Mutating an antibody Fv against an FrmR family regulator

The target was a DNA-binding FrmR family transcriptional regulator from Seleniivibrio, possibly a single domain of it: MEQKANEEIVKRLQRANGHLSKVIEMIMEGDADIDVAQQMQAVSKAVINAKNLYIRNSIDSRLEGSAARDLAELSKFL

The starting design was an antibody Fv: VH: QVQLTESGPGLVAPSQSLSITCTVSGFSLSRSVVHWVRQPPGKGLEWLVVIYNHDFTEYNSALKSRLSISKDNSKSQVFLKMNSLQTDDTAMYYCARHGSTLYWGQGTTLTVSS VL: DIELTQSPATLSVTPGDSVSLSCRASQSIDRNLHWYQQKSHESPRLLIKYASQLVSGIPSRFSGSGSGTDFTLSINSVETEDFGMYFCQQDKDIPLTFGGGTKLEIK

This is the structural model for those sequences.
């Protein structure tokens, strides 16, 4: 149950980690500021998206029945 | 300067296994992302596998039952293994470091033939 | 998987002509599109990175444009050494994918 959901989140975070390594190398190689900023923003978005998915899954697993659905709807506004 | 050099067996019989080594220099393998890519004669490039700086790996889904990748950071080497070779596995095999873009090795040819 | 579709498959031109090569992605890849030249039996040579950034040492007759899904490589006044294959490549997402190529050949 939680192991499959956690596997997807771990995969997304591992990809973001590798992408962050790429951004570090871009900075060390002196790549264009705009290209570095765009890649850094992509990493940030990937981590935020993984965080949001993790939080939503954690809320859903703790709440059962109709209350879980309501709380998941409200979390869309965070 | 970044360098990647592939070395492999050249000629292998069908059903056998491939082992190719990518030897790198000019960068830290433990902080790098490395891919394998192949190109059959006269055809396009096909991505095979990646190994990340933290040893996580991802495989081409069509080939993943036959592929494995590993590395030895202390020897600056990345290893590609492919099982159950067939003639359509004949290709140029490249390793590439993924920095800002791909930095390619010169490639090594694999011919699968009886 | 992100599919890259290159067109045309072949361009037949005379040296001095100017050409444009197209690469279209099946979904947005932002600016994570790179252009390569490949001559027979050689590894790919990077020309343009991040859609439009000319690589050091590449002649200024090469340029790139586009973002999202539609990308163009332009060669202003083709020279004889420019004939060969041209590929686009994306690294927005895994798996990395490559276009099928455009062959630039002498007319």
């Amino acid at each position: 149950m939680e192991q499959k959901a956690n596997e997807e989140i771990v995969k997304r975070l591992q990809r973001a980690n590798g992408h962050l390594s790429k951004v570090i190398e871009m900075i060390m190689e002196g790549d264009a500021d705009i290209d570095v900023a765009q890649q850094m923003q992509a990493v940030s978005k990937a981590v935020i998206n993984a965080k949001n998915l993790y939080i939503r899954n954690s809320i859903d697993s703790r709440l059962e029945g109709s209350a879980a659905r309501d709380l998941a709807e409200l979390s869309k506004f965070l | 300067q970044v360098q990647l050099t592939e070395s492999g067996p050249g000629l292998v019989a069908p059903s056998q296994s491939l082992s190719i080594t990518c030897t790198v220099s000019g960068f830290s393998l433990s902080r790098s992302v490395v891919h394998w890519v192949r190109q059959p004669p006269g055809k396009g490039l096909e991505w095979l596998v990646v190994i990340y700086n933290h040893d996580f790996t991802e495989y081409n889904s069509a080939l993943k039952s036959r592929l494995s990748i590993s590395k030895d950071n202390s020897k600056s080497q990345v290893f590609l293994k492919m099982n159950s070779l067939q003639t359509d596995d004949t290709a140029m095999y490249y390793c590439a470091r993924h920095g800002s873009t791909l930095y390619w090795g010169q490639g090594t040819t694999l011919t699968v033939s009886s | 998987d992100i599919e890259l579709t290159q067109s045309p498959a072949t361009l037949s031109v005379t040296p001095g002509d100017s050409v444009s090569l197209s690469c279209r992605a099946s979904q947005s890849i932002d600016r994570n599109l790179h252009w390569y030249q490949q001559k027979s039996h050689e590894s790919p040579r990077l020309l343009i990175k991040y859609a439009s950034q000319l690589v050091s040492g590449i002649p200024s007759r090469f340029s790139g444009s586009g973002s999202g899904t539609d990308f163009t490589l332009s060669i202003n006044s083709v020279e004889t050494e420019d004939f060969g294959m041209y590929f686009c490549q994306q690294d927005k997402d895994i798996p990395l994918t490559f276009g099928g190529g455009t062959k630039l050949e002498i007319k």

The site comprised helical residues from K11 to E29, loop residues G30, D31 and A32, and a further helical patch at D35, Q38 and Q39. Its charges ran from basic (K11, R15, K22) to acidic (E25, E29, D31, D35), with hydrophobic M26 among them. Antibody residues carry H: for the heavy chain or L: for the light chain and are numbered sequentially along each; target residues have no prefix. All structures and effects described here are model predictions, untested by experiment.

1. The first candidate combined H:R31S/H:F56L/L:Y50W. H:R31 had grazed S21 and E25, H:F56 had rested against K11 and Q14, and L:Y50 had covered M26, D35 and Q39. Predicted binding was improved, and this became the working design. Serine still brushed S21, leucine kept the phenylalanine's partners, and tryptophan retained the tyrosine's packing while adding a hydrogen bond to D31. An indole offers both a broad face and an NH donor, which plausibly suited this partly acidic patch, but the gain could not be assigned to one mutation.

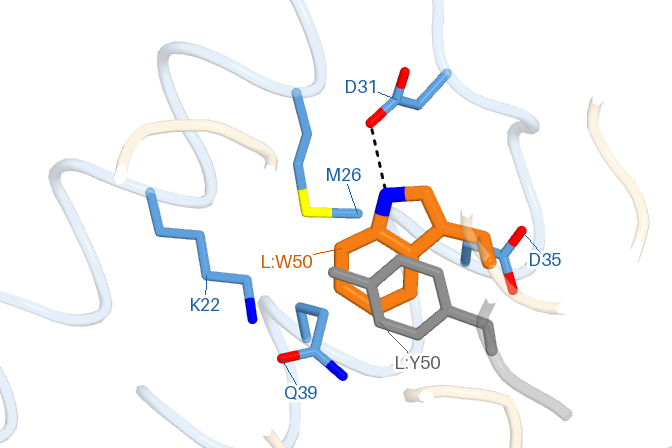
L:Y50W beside K22, M26, D31, D35 and Q39, with the old side chain gray, the new one orange and target residues blue. Only one of the repeated predictions is pictured each time, with dashes for its possible hydrogen bonds; the description keeps to bonds found in a majority of the models.

2. H:N53F/L:R31F replaced an asparagine hydrogen-bonded to N17 and an arginine that lay against D35 in a salt bridge. The candidate was a far poorer predicted binder and was dropped. No reliable pose emerged. Phenylalanine can supply neither polar interaction, so either mutation could have been responsible.

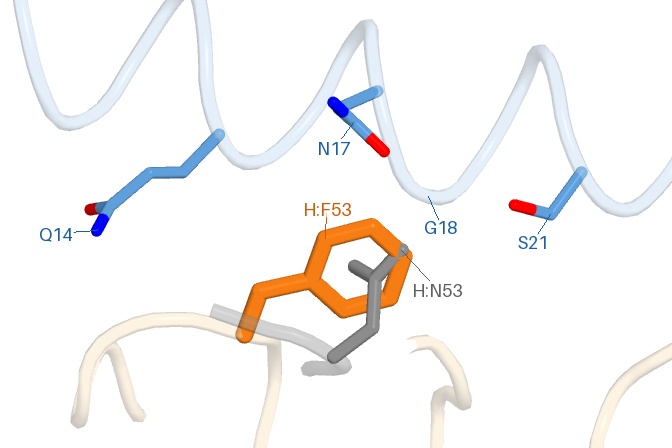
H:N53F overlaid on the earlier design's pose, near Q14, N17, G18 and S21.

3. H:Y103F removed the hydroxyl that donated a hydrogen bond to E29. Predicted binding was essentially unchanged, and the tyrosine stayed. Phenylalanine made no persistent target contact, and L:Q53 stopped packing against D31. The hydrogen bond apparently contributed little, perhaps because water could satisfy E29 equally well.

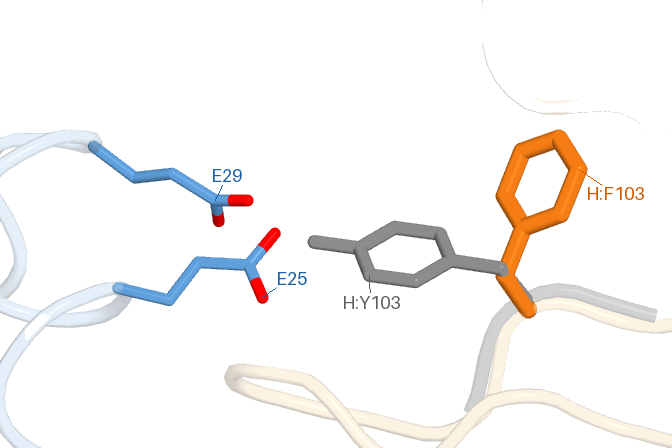
H:Y103F with E25 and E29.

4. In H:H98Q/L:D30T, the outgoing residues had made only glancing contact, H:H98 with K22 and L:D30 with Q38. The predicted effect was positive, and both mutations were carried forward. Glutamine packed against K22 while threonine had no lasting partner; packing of H:V33 on G18 and L:R31 on D35 was lost. A flexible, neutral amide may have fitted better beside the lysine, although removing a negative charge near the acidic patch could also have helped.

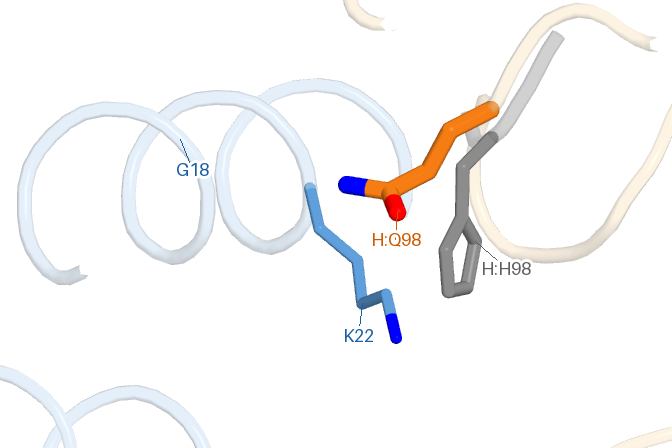
H:H98Q with G18 and K22.

5. H:E58D shortened a glutamate that both packed against R15 and formed a salt bridge with it. The candidate performed about equally in silico and was not adopted. Aspartate preserved the salt bridge but not the packing, and H:L56 now leaned on R15. Either length of acid thus seemed adequate.

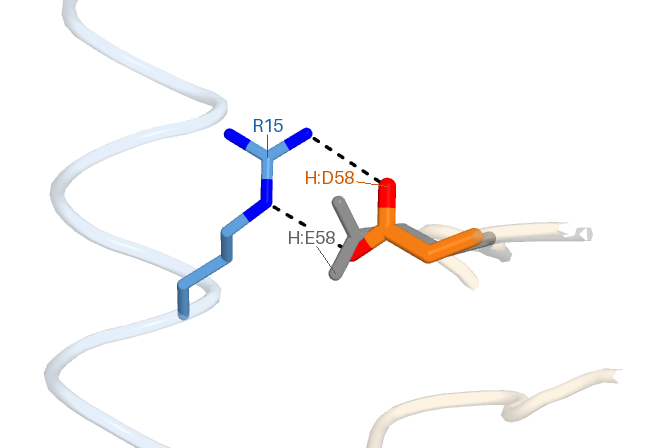
H:E58D with R15.

6. H:N53P/H:D55N altered two CDR-H2 residues: H:N53, by then hydrogen-bonded to N17 and S21, and H:D55, which had no regular target partner. The predicted effect was neutral, leaving the working design in place. Neither new residue engaged the target consistently, and H:H54 lost its hold on N17. These polar contacts appeared dispensable, unless the mutations offset their loss in some other way.

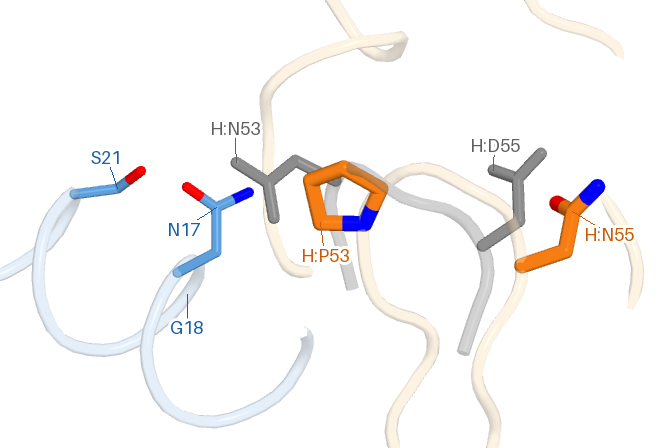
H:N53P/H:D55N near N17, G18 and S21.

7. The next candidate was H:N53H/H:E58K/L:W50V. It changed the asparagine bonded to N17 and S21, the glutamate paired with R15, and the tryptophan that spanned K22, M26, D35 and Q39 and bonded to D31. It underperformed badly in silico and was discarded. The complex could not be modelled with confidence. A lysine facing R15 would be repelled, and valine offers much less surface than tryptophan, but their shares and that of the histidine could not be separated.

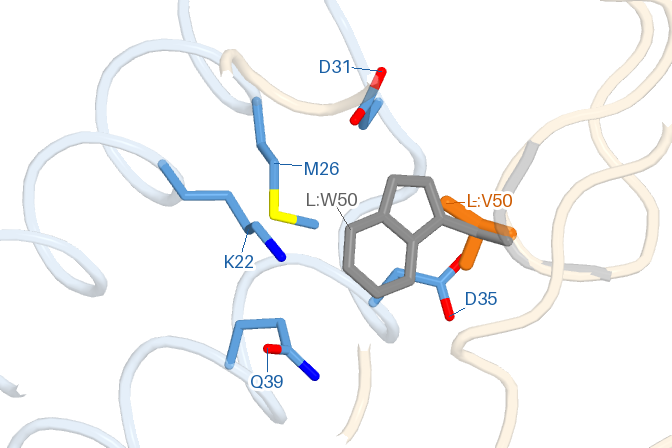
L:W50V superimposed on the earlier design's pose, with K22, M26, D31, D35 and Q39.

8. H:N53Q lengthened by one methylene the amide that bonded to N17 and S21. The result was a better predicted binder, which became the working design. Glutamine kept only the bond to S21, and H:H54 again let go of N17. The contacts did not explain the gain, although they reinforced the impression that N17 was not essential.

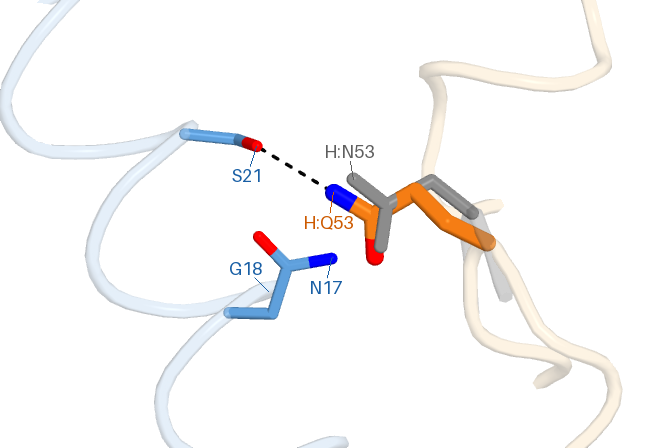
H:N53Q with N17, G18 and S21.

9. H:H54K exchanged a histidine that packed against Q14. This candidate outperformed the working design in silico and replaced it. Lysine packed against the same residue and formed no salt bridge. Its flexible chain may have settled along Q14 more easily than a rigid ring, though the contacts alone showed no difference.

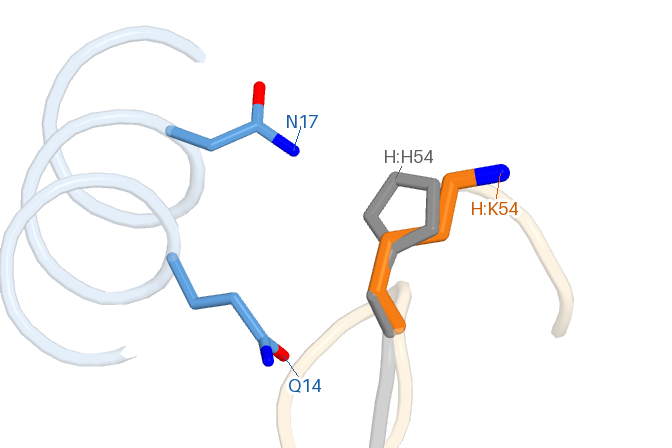
H:H54K with Q14 and N17.

10. L:W50M put a flexible thioether in place of the indole that covered K22, M26, D35 and Q39 and donated to D31. Predicted binding was reduced, so tryptophan was kept. Methionine reached only M26 and D35. Nearby, H:Q98 no longer packed on K22 nor L:K49 on D31, and H:S100 shifted its hydrogen bond from D31 to E29. Hydrophobicity alone seemed insufficient: the large ring probably also helped position its neighbors.

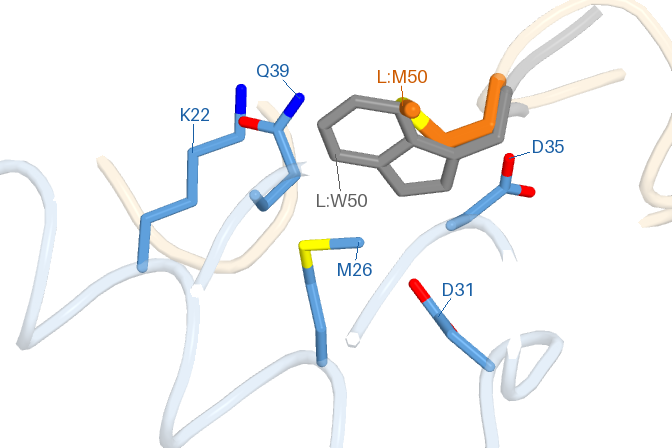
L:W50M with K22, M26, D31, D35 and Q39.

11. L:D91R reversed the charge of the CDR-L3 aspartate that formed a salt bridge with K22. The predicted effect was strongly negative, and the mutation was rejected. No dependable pose was found. As the only change, it clearly marked a sensitive position, most likely because a bulky cation now faced the lysine.

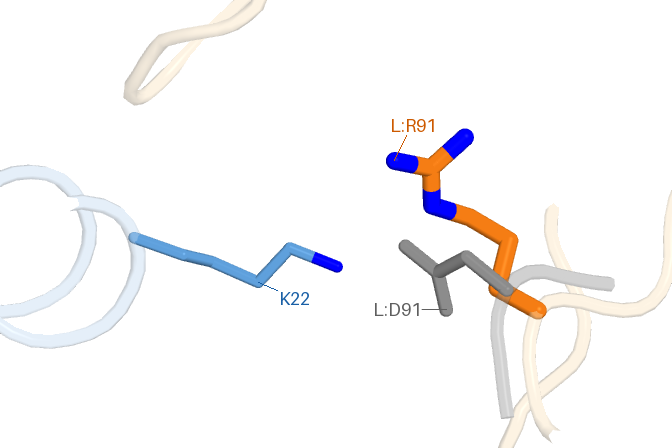
L:D91R placed on the earlier design's pose, beside K22.

12. H:Q53N/H:E58Y/L:K49N replaced the glutamine bonded to S21, the glutamate paired with R15, and a framework lysine that packed on D31 and formed salt bridges with E29 and D31. Predicted binding was sharply reduced, and the working design stood. The model settled on no credible arrangement. Since earlier working designs had carried H:N53, the likelier cause was the loss of charge pairing at H:58, L:49 or both.

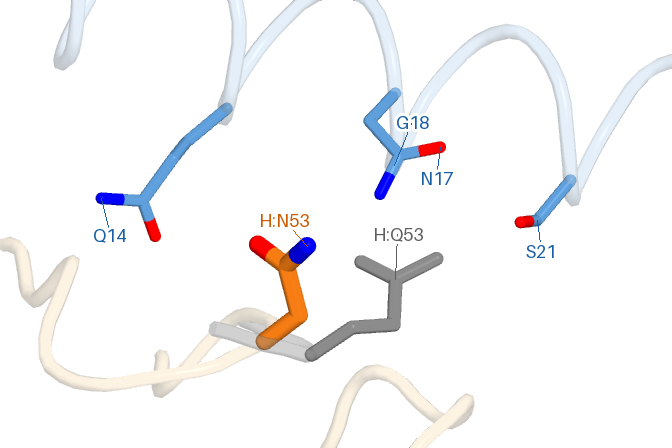
H:Q53N laid over the earlier design's pose, with Q14, N17, G18 and S21.

13. L:W50V, now alone, substituted a small branched side chain for the tryptophan contacting K22, M26, D31, D35 and Q39. It gave a poorer predicted binder and was set aside. Valine packed only on D35, and the neighboring contacts shifted as they had with methionine, again suggesting a need for the indole's breadth or its donor. The loss was milder than in candidate 7, implying that the heavy-chain mutations there had added to the damage.

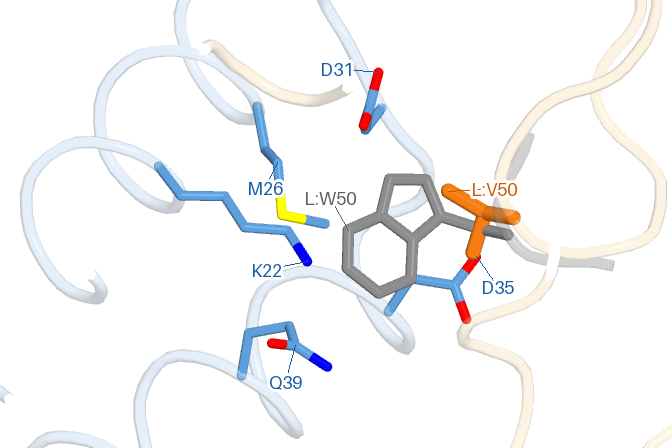
L:W50V with K22, M26, D31, D35 and Q39.

14. H:K54W/H:Q98W/L:Q53H introduced three aromatic rings. H:K54 had packed on Q14; H:Q98 had packed on K22 and bonded to the G18 backbone; L:Q53 had lain against D31, bonding to it and to the A32 backbone. The candidate underperformed in silico and was not retained. The tryptophans still packed on Q14 and K22, but the G18 bond was gone and histidine merely skimmed G30 and D31. Packing of H:E58 on R15 and L:K49 on D31 also lapsed. Loss of the glutamines' hydrogen bonds was a plausible cause, though no mutation was isolated.

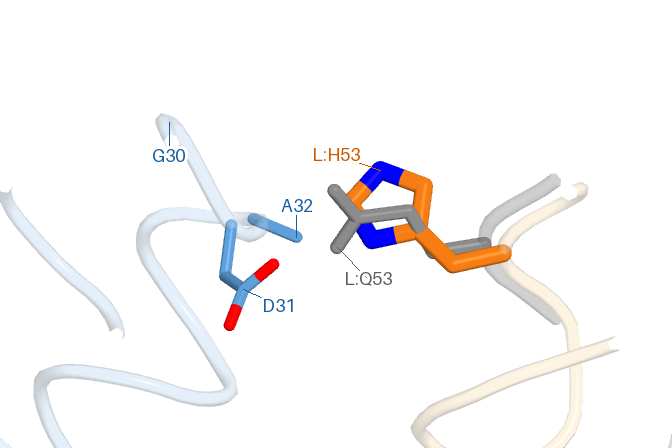
L:Q53H with G30, D31 and A32.

15. H:K54M removed the charge from the side chain lying against Q14. Predicted binding stayed about the same, and lysine remained. Methionine also packed on Q14, while H:Q53 gained a hydrogen bond to the N17 backbone. The earlier advantage over histidine therefore probably came from a long, flexible chain rather than from positive charge.

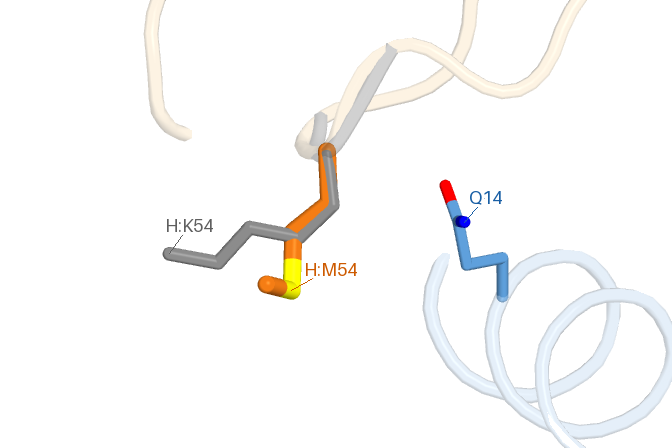
H:K54M with Q14.

The best design overall was candidate 9, carrying H:R31S/H:N53Q/H:H54K/H:F56L/H:H98Q/L:D30T/L:Y50W. It was a far better predicted binder than the start, with a confidently modelled interface: VH: QVQLTESGPGLVAPSQSLSITCTVSGFSLSSSVVHWVRQPPGKGLEWLVVIYQKDLTEYNSALKSRLSISKDNSKSQVFLKMNSLQTDDTAMYYCARQGSTLYWGQGTTLTVSS VL: DIELTQSPATLSVTPGDSVSLSCRASQSITRNLHWYQQKSHESPRLLIKWASQLVSGIPSRFSGSGSGTDFTLSINSVETEDFGMYFCQQDKDIPLTFGGGTKLEIK

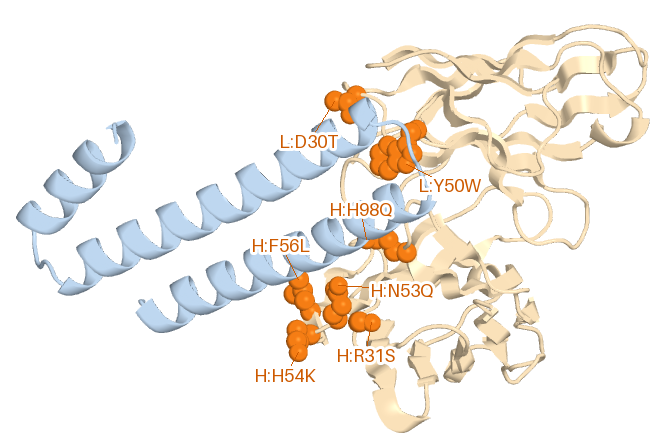
The whole final complex, with the target pale blue, the binder pale orange and side chains differing from the start as orange spheres.

For this target, the predictions favored a broad aromatic donor at L:50, spanning K22, M26, D35 and Q39 while bonding to D31, and an acid at L:91 opposite K22. They also supported keeping an acid of either length at H:58 opposite R15, and cations at L:49 and L:31 facing E29, D31 and D35, although these charges were removed only in combined mutations. H:Y52 on R15 and G18, H:R97 on E25, H:S100 on M26 and D31, and L:N32 on Q39 contributed to the modelled interface but were never varied.

Around them, the models preferred glutamine at H:53 near S21 and a flexible chain, charged or not, at H:54 along Q14. Leucine at H:56 and glutamines at H:98 and L:53 were compatible with the best predicted binding, while the H:Y103 hydroxyl and contacts with N17 mattered little. The changes to avoid, on these predictions, were shrinking L:W50, placing positive charge opposite K22 and probably R15, and trading several hydrogen-bonding or charge-paired side chains for aromatic rings.